Editing a minibinder against a DinB-like protein

The starting design is an 86-residue minibinder that lays two helices and an acidic N-terminal loop against a DinB-like domain-containing protein from Acidobacteriota.

Target: MRGPIECVHPLCAPVLFTFQHAREDLAHYTEGLSDAQLWATPYGFGSAGFHILHIAGSTERLMQYLQGRELSPAQLEALAAEPAVSAIPRGQLLAELDRSFRDAETIVRALDPATLAEPRSVGRRHLPTTVIGLLTHIAEHTQRHVGQAISAAKLARVLA

Starting binder: DDDDDDDEDYYLYKFYYFFQFFLYYFVYGGVSDDDFSLFLSLFREDLRRFADYAESKGSEAADFLEALLSDDIFEFYLRLFRALRR

Computed backbone of the complex, before any changes:
């Protein structure tokens, strides 16, 4: 019997699958990287570490918007600091990602499907969206950065 | 904003992702016709809200977003989903 995904509305399930696939791919493709490889920025591209950190941070922030909230000053500060982070060990980074996904999964599983059309705002410009629109964006954003992290990890291995 | 994706381009990414990844999931994940139709109507409403926002700001994207809202486009994707599921 598959785990918690079986107990969620079908329209909310894709983002949960996205989170699970992201965990698996990021753990697999970063396995065995040194910390230097994880955080390498060859040719000025973002590191695998950056993309993983960004997924974790963005999931937390986008879930605030999903709940109809604004970002806290601490969350805005953390966003601004992300490009300068360069020293988190792989195990800690993946644990941070998992915490962010678990918090998001809790919110998604508690959603009443009748609320999927409710209006929401995203970003400091208050761009209009809906609950389902934000879930779609969270899934798309996660997959896009997973792809970037995998590419960065592969590049770091060959340039080492 | 927090993800460079909090602007007009983020709807293009969502629209692209819907037709490249979520449609595939719905087809092969066994989602019912009714649930897909519900998703499509909800996504269309999300897109309409952003189209109205873009128009209110005088954005050049407004005409493109309005074109995406046509009944013909959404009927086409409903038919495509049904055909692909078979």
């Amino acid at each position: 019997m598959r785990g918690p995904i079986e107990c969620v509305h079908p329209l909310c399930a894709p983002v949960l699958f996205t989170f699970q696939h992201a965990r698996e791919d990021l753990a697999h493709y970063t396995e065995g990287l040194s910390d230097a490889q994880l955080w390498a920025t060859p040719y000025g591209f973002g590191s695998a570490g950056f993309h993983i950190l960004h997924i974790a941070g963005s999931t937390e922030r986008l879930m605030q918007y999903l709940q109809g909230r604004e970002l806290s000053p601490a969350q805005l500060e953390a966003l601004a600091a992300e490009p300068a982070v360069s020293a988190i060990p792989r195990g800690q980074l993946l644990a941070e990602l998992d915490r962010s996904f678990r918090d998001a999964e809790t919110i998604v599983r508690a959603l009443d499907p009748a609320t999927l059309a409710e209006p929401r705002s995203v970003g400091r410009r208050h761009l209009p969206t809906t609950v389902i629109g934000l879930l779609t964006h969270i899934a798309e954003h996660t997959q896009r950065h997973v792809g970037q992290a995998i590419s960065a990890a592969k590049l770091a291995r060959v340039l080492a | 904003d927090d993800d460079d994706d909090d602007d007009e381009d983020y709807y293009l990414y969502k629209f692209y992702y819907f037709f490249q990844f979520f449609l595939y999931y719905f087809v092969y994940g066994g989602v019912s016709d009714d649930d897909f139709s519900l998703f499509l109507s909800l996504f269309r409403e999300d897109l309409r809200r952003f189209a109205d926002y873009a128009e209110s700001k005088g954005s050049e994207a407004a005409d493109f977003l309005e074109a995406l809202l046509s009944d013909d486009i959404f009927e086409f994707y409903l038919r495509l989903f049904r055909a692909l599921r078979r």

The binder's first helix sets aromatic side chains against target residues including P14, T136 and E140. Its second helix covers target L11, I132 and the strand around P128, where binder D46 hydrogen-bonds to target T129 and T130. All structures and binding effects here are computed, and would take experiments to confirm. Each trial edits the incumbent, the best design so far, and is compared with it.

Trial 1 makes F39W and D46G in the second helix, for a large predicted loss. In the incumbent, F39 rests on target L11 and I132, and D46 bonds to the two threonines. The variant has no reliable pose, so either tryptophan's bulk or the missing carboxylate could be responsible.

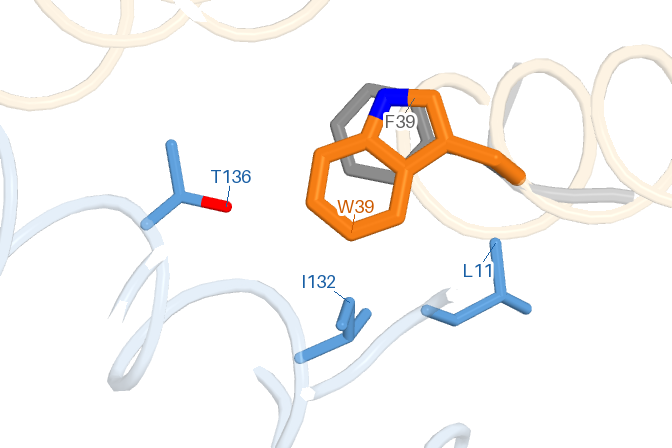
F39W near target L11, I132 and T136, with the old side chain gray, the new one orange and target residues blue. Only one of the repeated predictions is pictured each time, with dashes for its possible hydrogen bonds; the description keeps to bonds found in a majority of the models.

Trial 2 pairs F22Y with G29K in the first helix and is predicted to bind more tightly. Y22 keeps phenylalanine's contacts with target P14, T136 and A139, while binder F21 newly reaches target P14. Position 29 has no steady contact either way, though lysine generally suits a helix better than glycine. Neither edit can be credited alone, and both are carried forward.

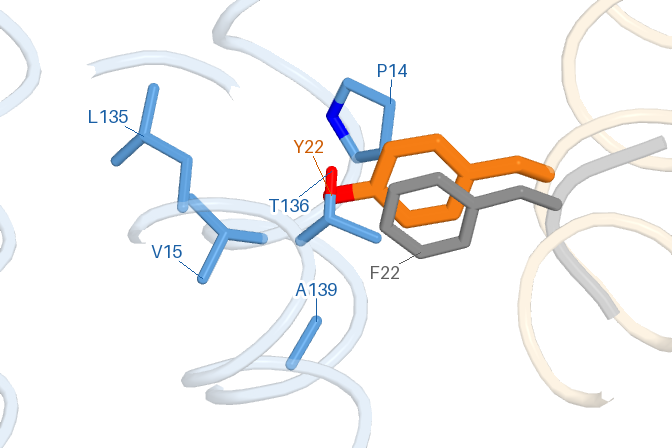
F22Y among target P14, V15, L135, T136 and A139.

Trial 3, D4A with D46S, is predicted to be very harmful. Binder D4, in the loop, only grazes target H54, H141 and H145, whereas D46 holds several hydrogen bonds that a shorter, neutral serine may struggle to replace. No dependable pose emerges to check this.

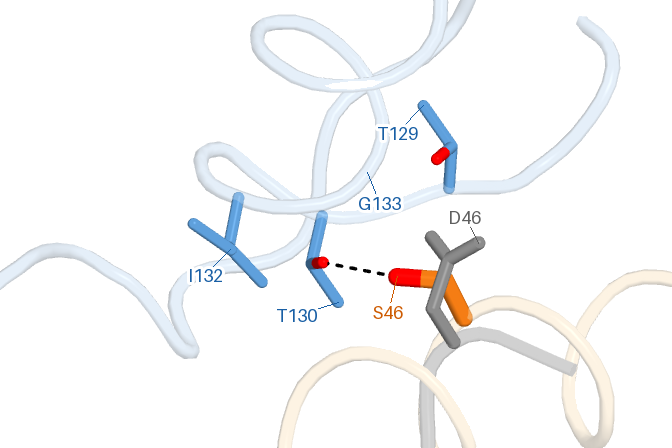
D46S beside target T129, T130, I132 and G133.

Trial 4 combines E8P and D35Y, with no clear predicted change. Proline gives up the loop's salt bridge to target R125, while tyrosine in the second helix settles against target H9 and P10, which aspartate only brushed. The effects may cancel, or both may be small. The incumbent stays.

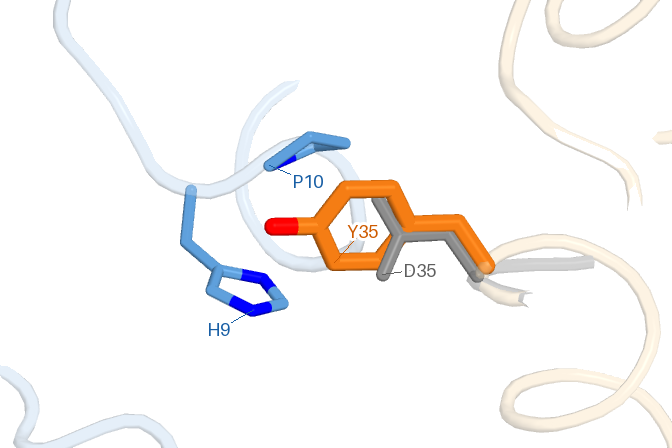
D35Y beside target H9 and P10.

In trial 5, Y10F is predicted to be harmless, though not helpful. The first-helix ring still lies on target H137 and now also touches target L127, suggesting that the hydroxyl is dispensable. The incumbent keeps tyrosine.

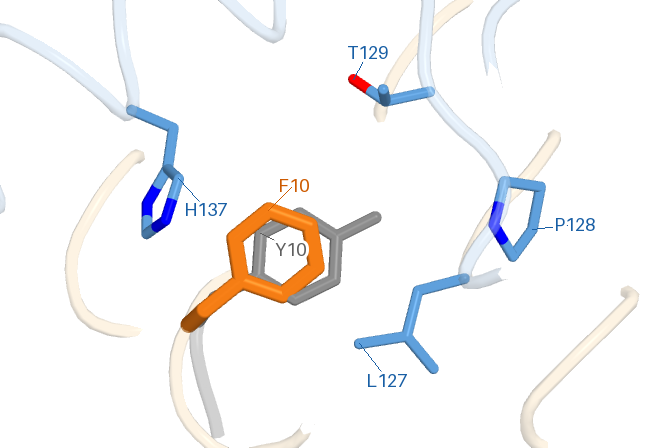
Y10F near target L127, P128, T129 and H137.

Trial 6 makes Y11W and Y17S in the first helix, and the result is a predicted gain. Neither ring at position 11 steadily touches the target. Serine gives up tyrosine's hydrogen bond to target T18 and its packing on A139 and Q143, keeping only E140. Binder F21 now reaches target Q143, so the smaller residue may make room, though the edits are not separated. Both join the incumbent.

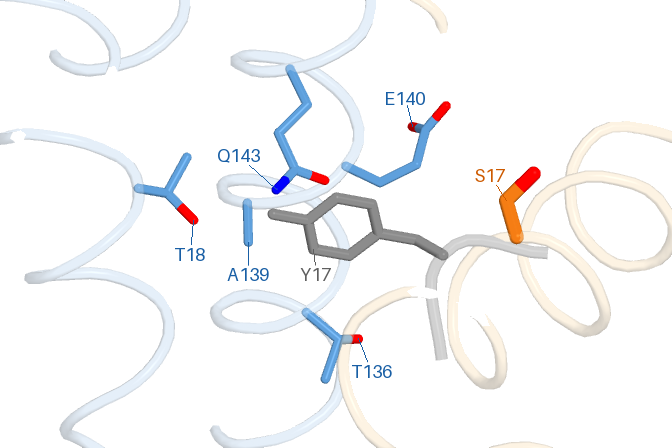
Y17S facing target T18, T136, A139, E140 and Q143.

Trial 7, S17A, is predicted to be helpful. Alanine touches target E140 just as serine did, while binder D4 gains a backbone hydrogen bond to target H137 and binder Y10 meets target L127. Alanine's stronger preference for helices plausibly steadies this stretch. The edit is kept.

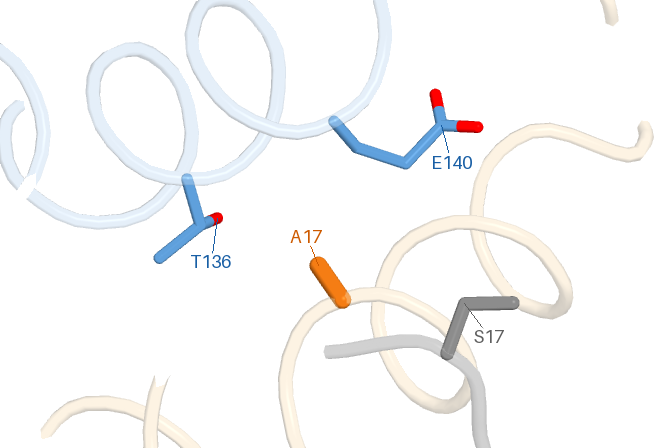
S17A beside target T136 and E140.

With D35Y and F43M, both in the second helix, trial 8 is predicted to bind more weakly. Y35 adds target H9 to its P10 contact, and M43 reaches target I132 and G133, where phenylalanine had no steady partner. Elsewhere, binder D6 loses its backbone bond to target R125, and binder Y10 leaves target L127. Extra local contact does not guarantee a better design.

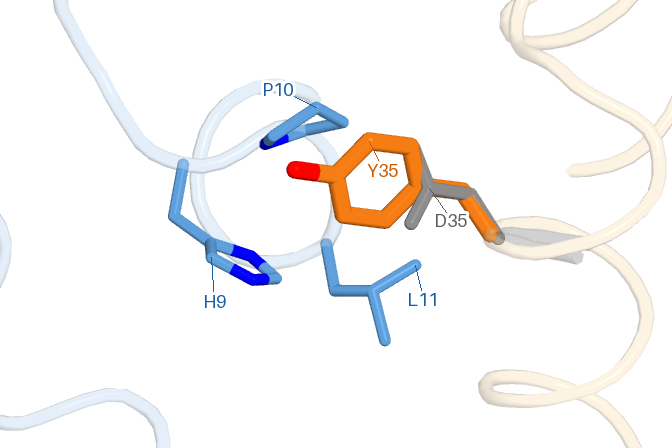
D35Y near target H9, P10 and L11.

Trial 9 tries F18E in the first helix, a large predicted loss. Phenylalanine had no steady target contact. Glutamate meets target T136 and hydrogen-bonds to H137, but also sits close to the target's negatively charged E140. Repulsion is a likely cause, and the binder may also miss the ring's support for its own fold.

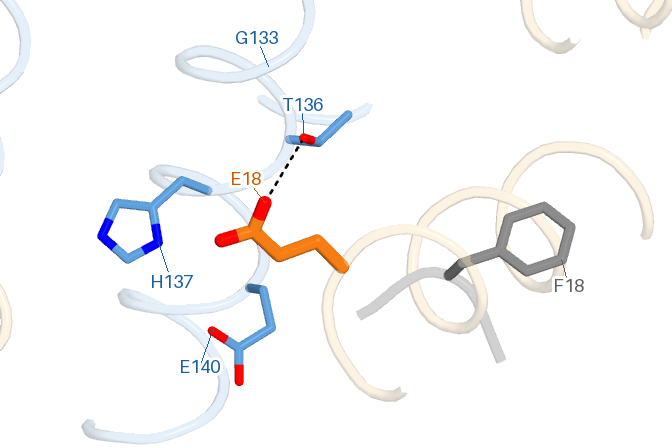
F18E near target G133, T136, H137 and E140, with the old binder laid onto the new pose.

In trial 10, F43M with D46N is predicted to bind far more weakly. Methionine picks up target I132, and asparagine preserves the hydrogen bonds to target T129 and T130. Binder D4 loses its bond to target H137, but the contacts at the edited sites do not explain the drop.

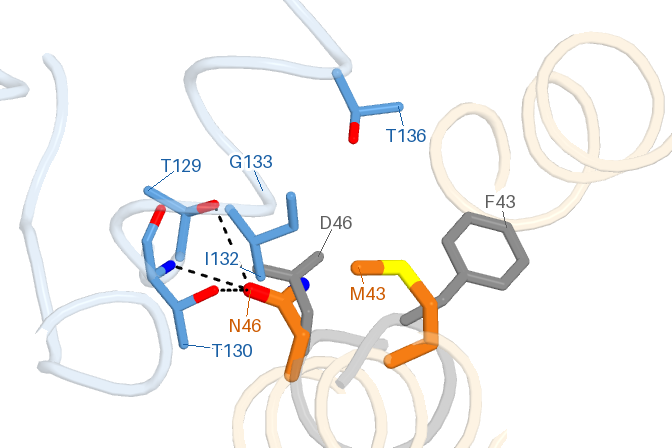
D46N and F43M near target T129, T130, I132, G133 and T136.

Trial 11 joins D5Y to D46N and is predicted to be very harmful. The loop's D5 had a salt bridge to target R61, which tyrosine cannot form, and a hydrogen bond to target S58. D46 loses its charge too. With no trustworthy pose, the blame cannot be divided.

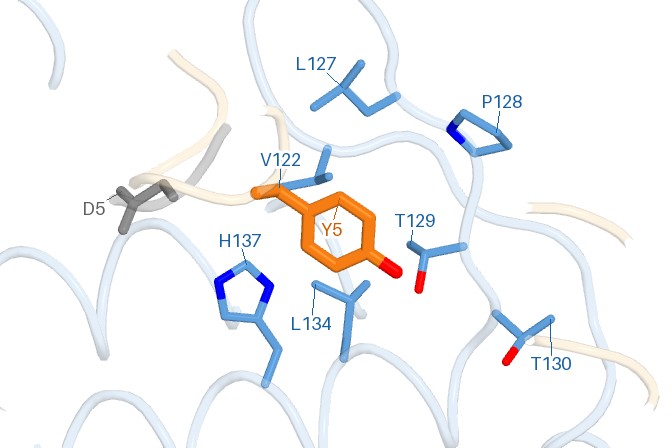
D5Y, with the variant laid onto the earlier design's pose and target residues including V122, L127, T129 and H137 drawn.

Trial 12 tests D35Y alone, giving a large predicted loss. Tyrosine again touches target H9 and P10, but binder D4, Y10 and Y25 lose contact with target H137, L127 and A13, respectively. The ring may shift the binder's seating. Its effect seems to depend on context, since trial 4 tolerated it alongside E8P in an earlier incumbent.

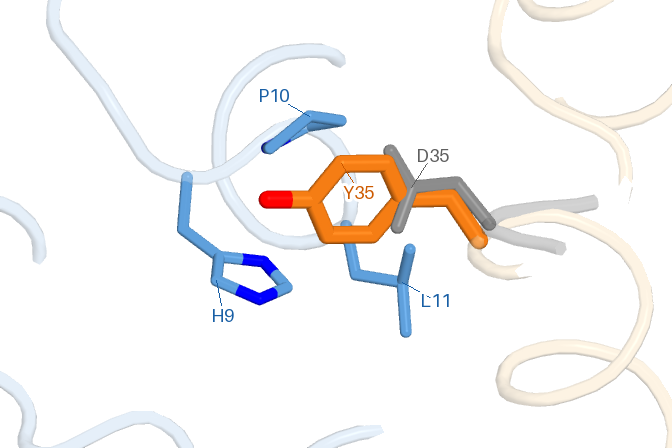
D35Y next to target H9, P10 and L11.

Trial 13 isolates D46N, and the binder is predicted to bind much more weakly. The hydrogen bonds to target T129 and T130 survive, but binder D4, Y10 and Y13 lose contacts, and binder K14 sits near the like-charged target R144. Asparagine has nearly aspartate's shape, so the charge probably matters, perhaps by strengthening those bonds. That also fits the glycine and serine variants.

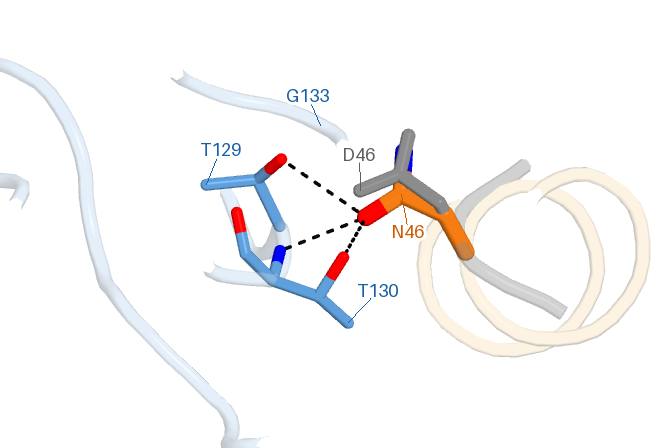
D46N beside target T129, T130 and G133.

For trial 14, Q20D with D46N, the predicted loss is large. Position 20, in the first helix, has no steady target contact before or after. N46 keeps the threonine bonds, while binder K14 loses its own bond to target T129. D46N could account for the result, and an acid at position 20 does not compensate.

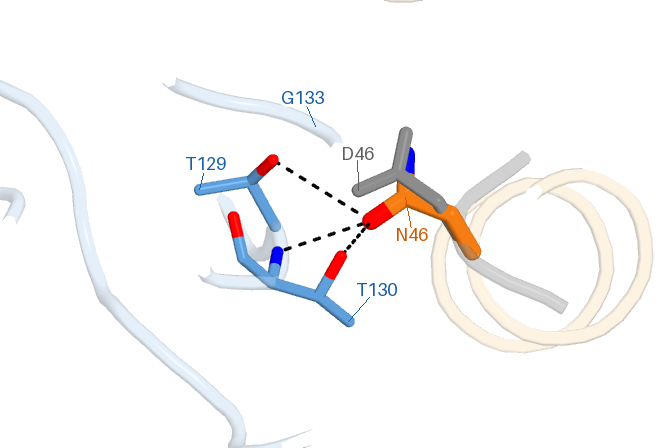
D46N near target T129, T130 and G133.

Trial 15, D52R, is predicted to be about neutral. Neither side chain at this second-helix position steadily touches the target, which may be why reversing the charge is tolerated. The incumbent stays.

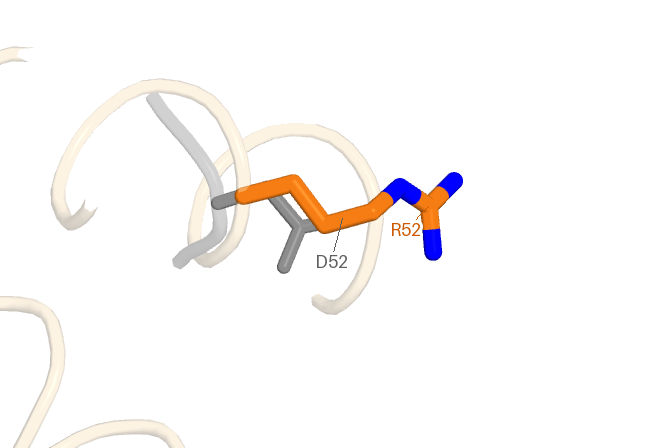
D52R, with no target residue close enough to be drawn.

The best design comes from trial 7 and carries Y11W, Y17A, F22Y and G29K. It is predicted to bind far more tightly than the start, with a confidently modelled interface.

Final binder: DDDDDDDEDYWLYKFYAFFQFYLYYFVYKGVSDDDFSLFLSLFREDLRRFADYAESKGSEAADFLEALLSDDIFEFYLRLFRALRR

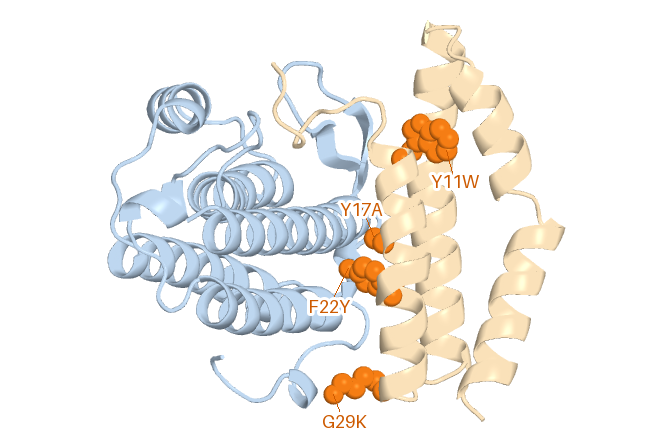
The final complex, with the target pale blue, the binder pale orange and side chains that differ from the start as orange spheres.

Against this target, the predictions favor aspartate at binder position 46, facing target T129 and T130, and alanine over serine at position 17, against target E140. In the best model, binder rings at 21, 22, 25 and 26 surround target P14, while those at 10, 50 and 53 cover target L127 and P128. Hydrophobic binder L38, F39 and L42 cover target L11, I132 and L116, and the binder's acidic D4, D5 and E8 pair with target R144, R61 and R125. Most of these contacts were never tested individually.

The predictions argue against neutralizing binder D46, placing an acid at position 18 near target E140, or putting tyrosine at 35 in the final design. Position 10 appears to accept either tyrosine or phenylalanine, and position 52 either charge.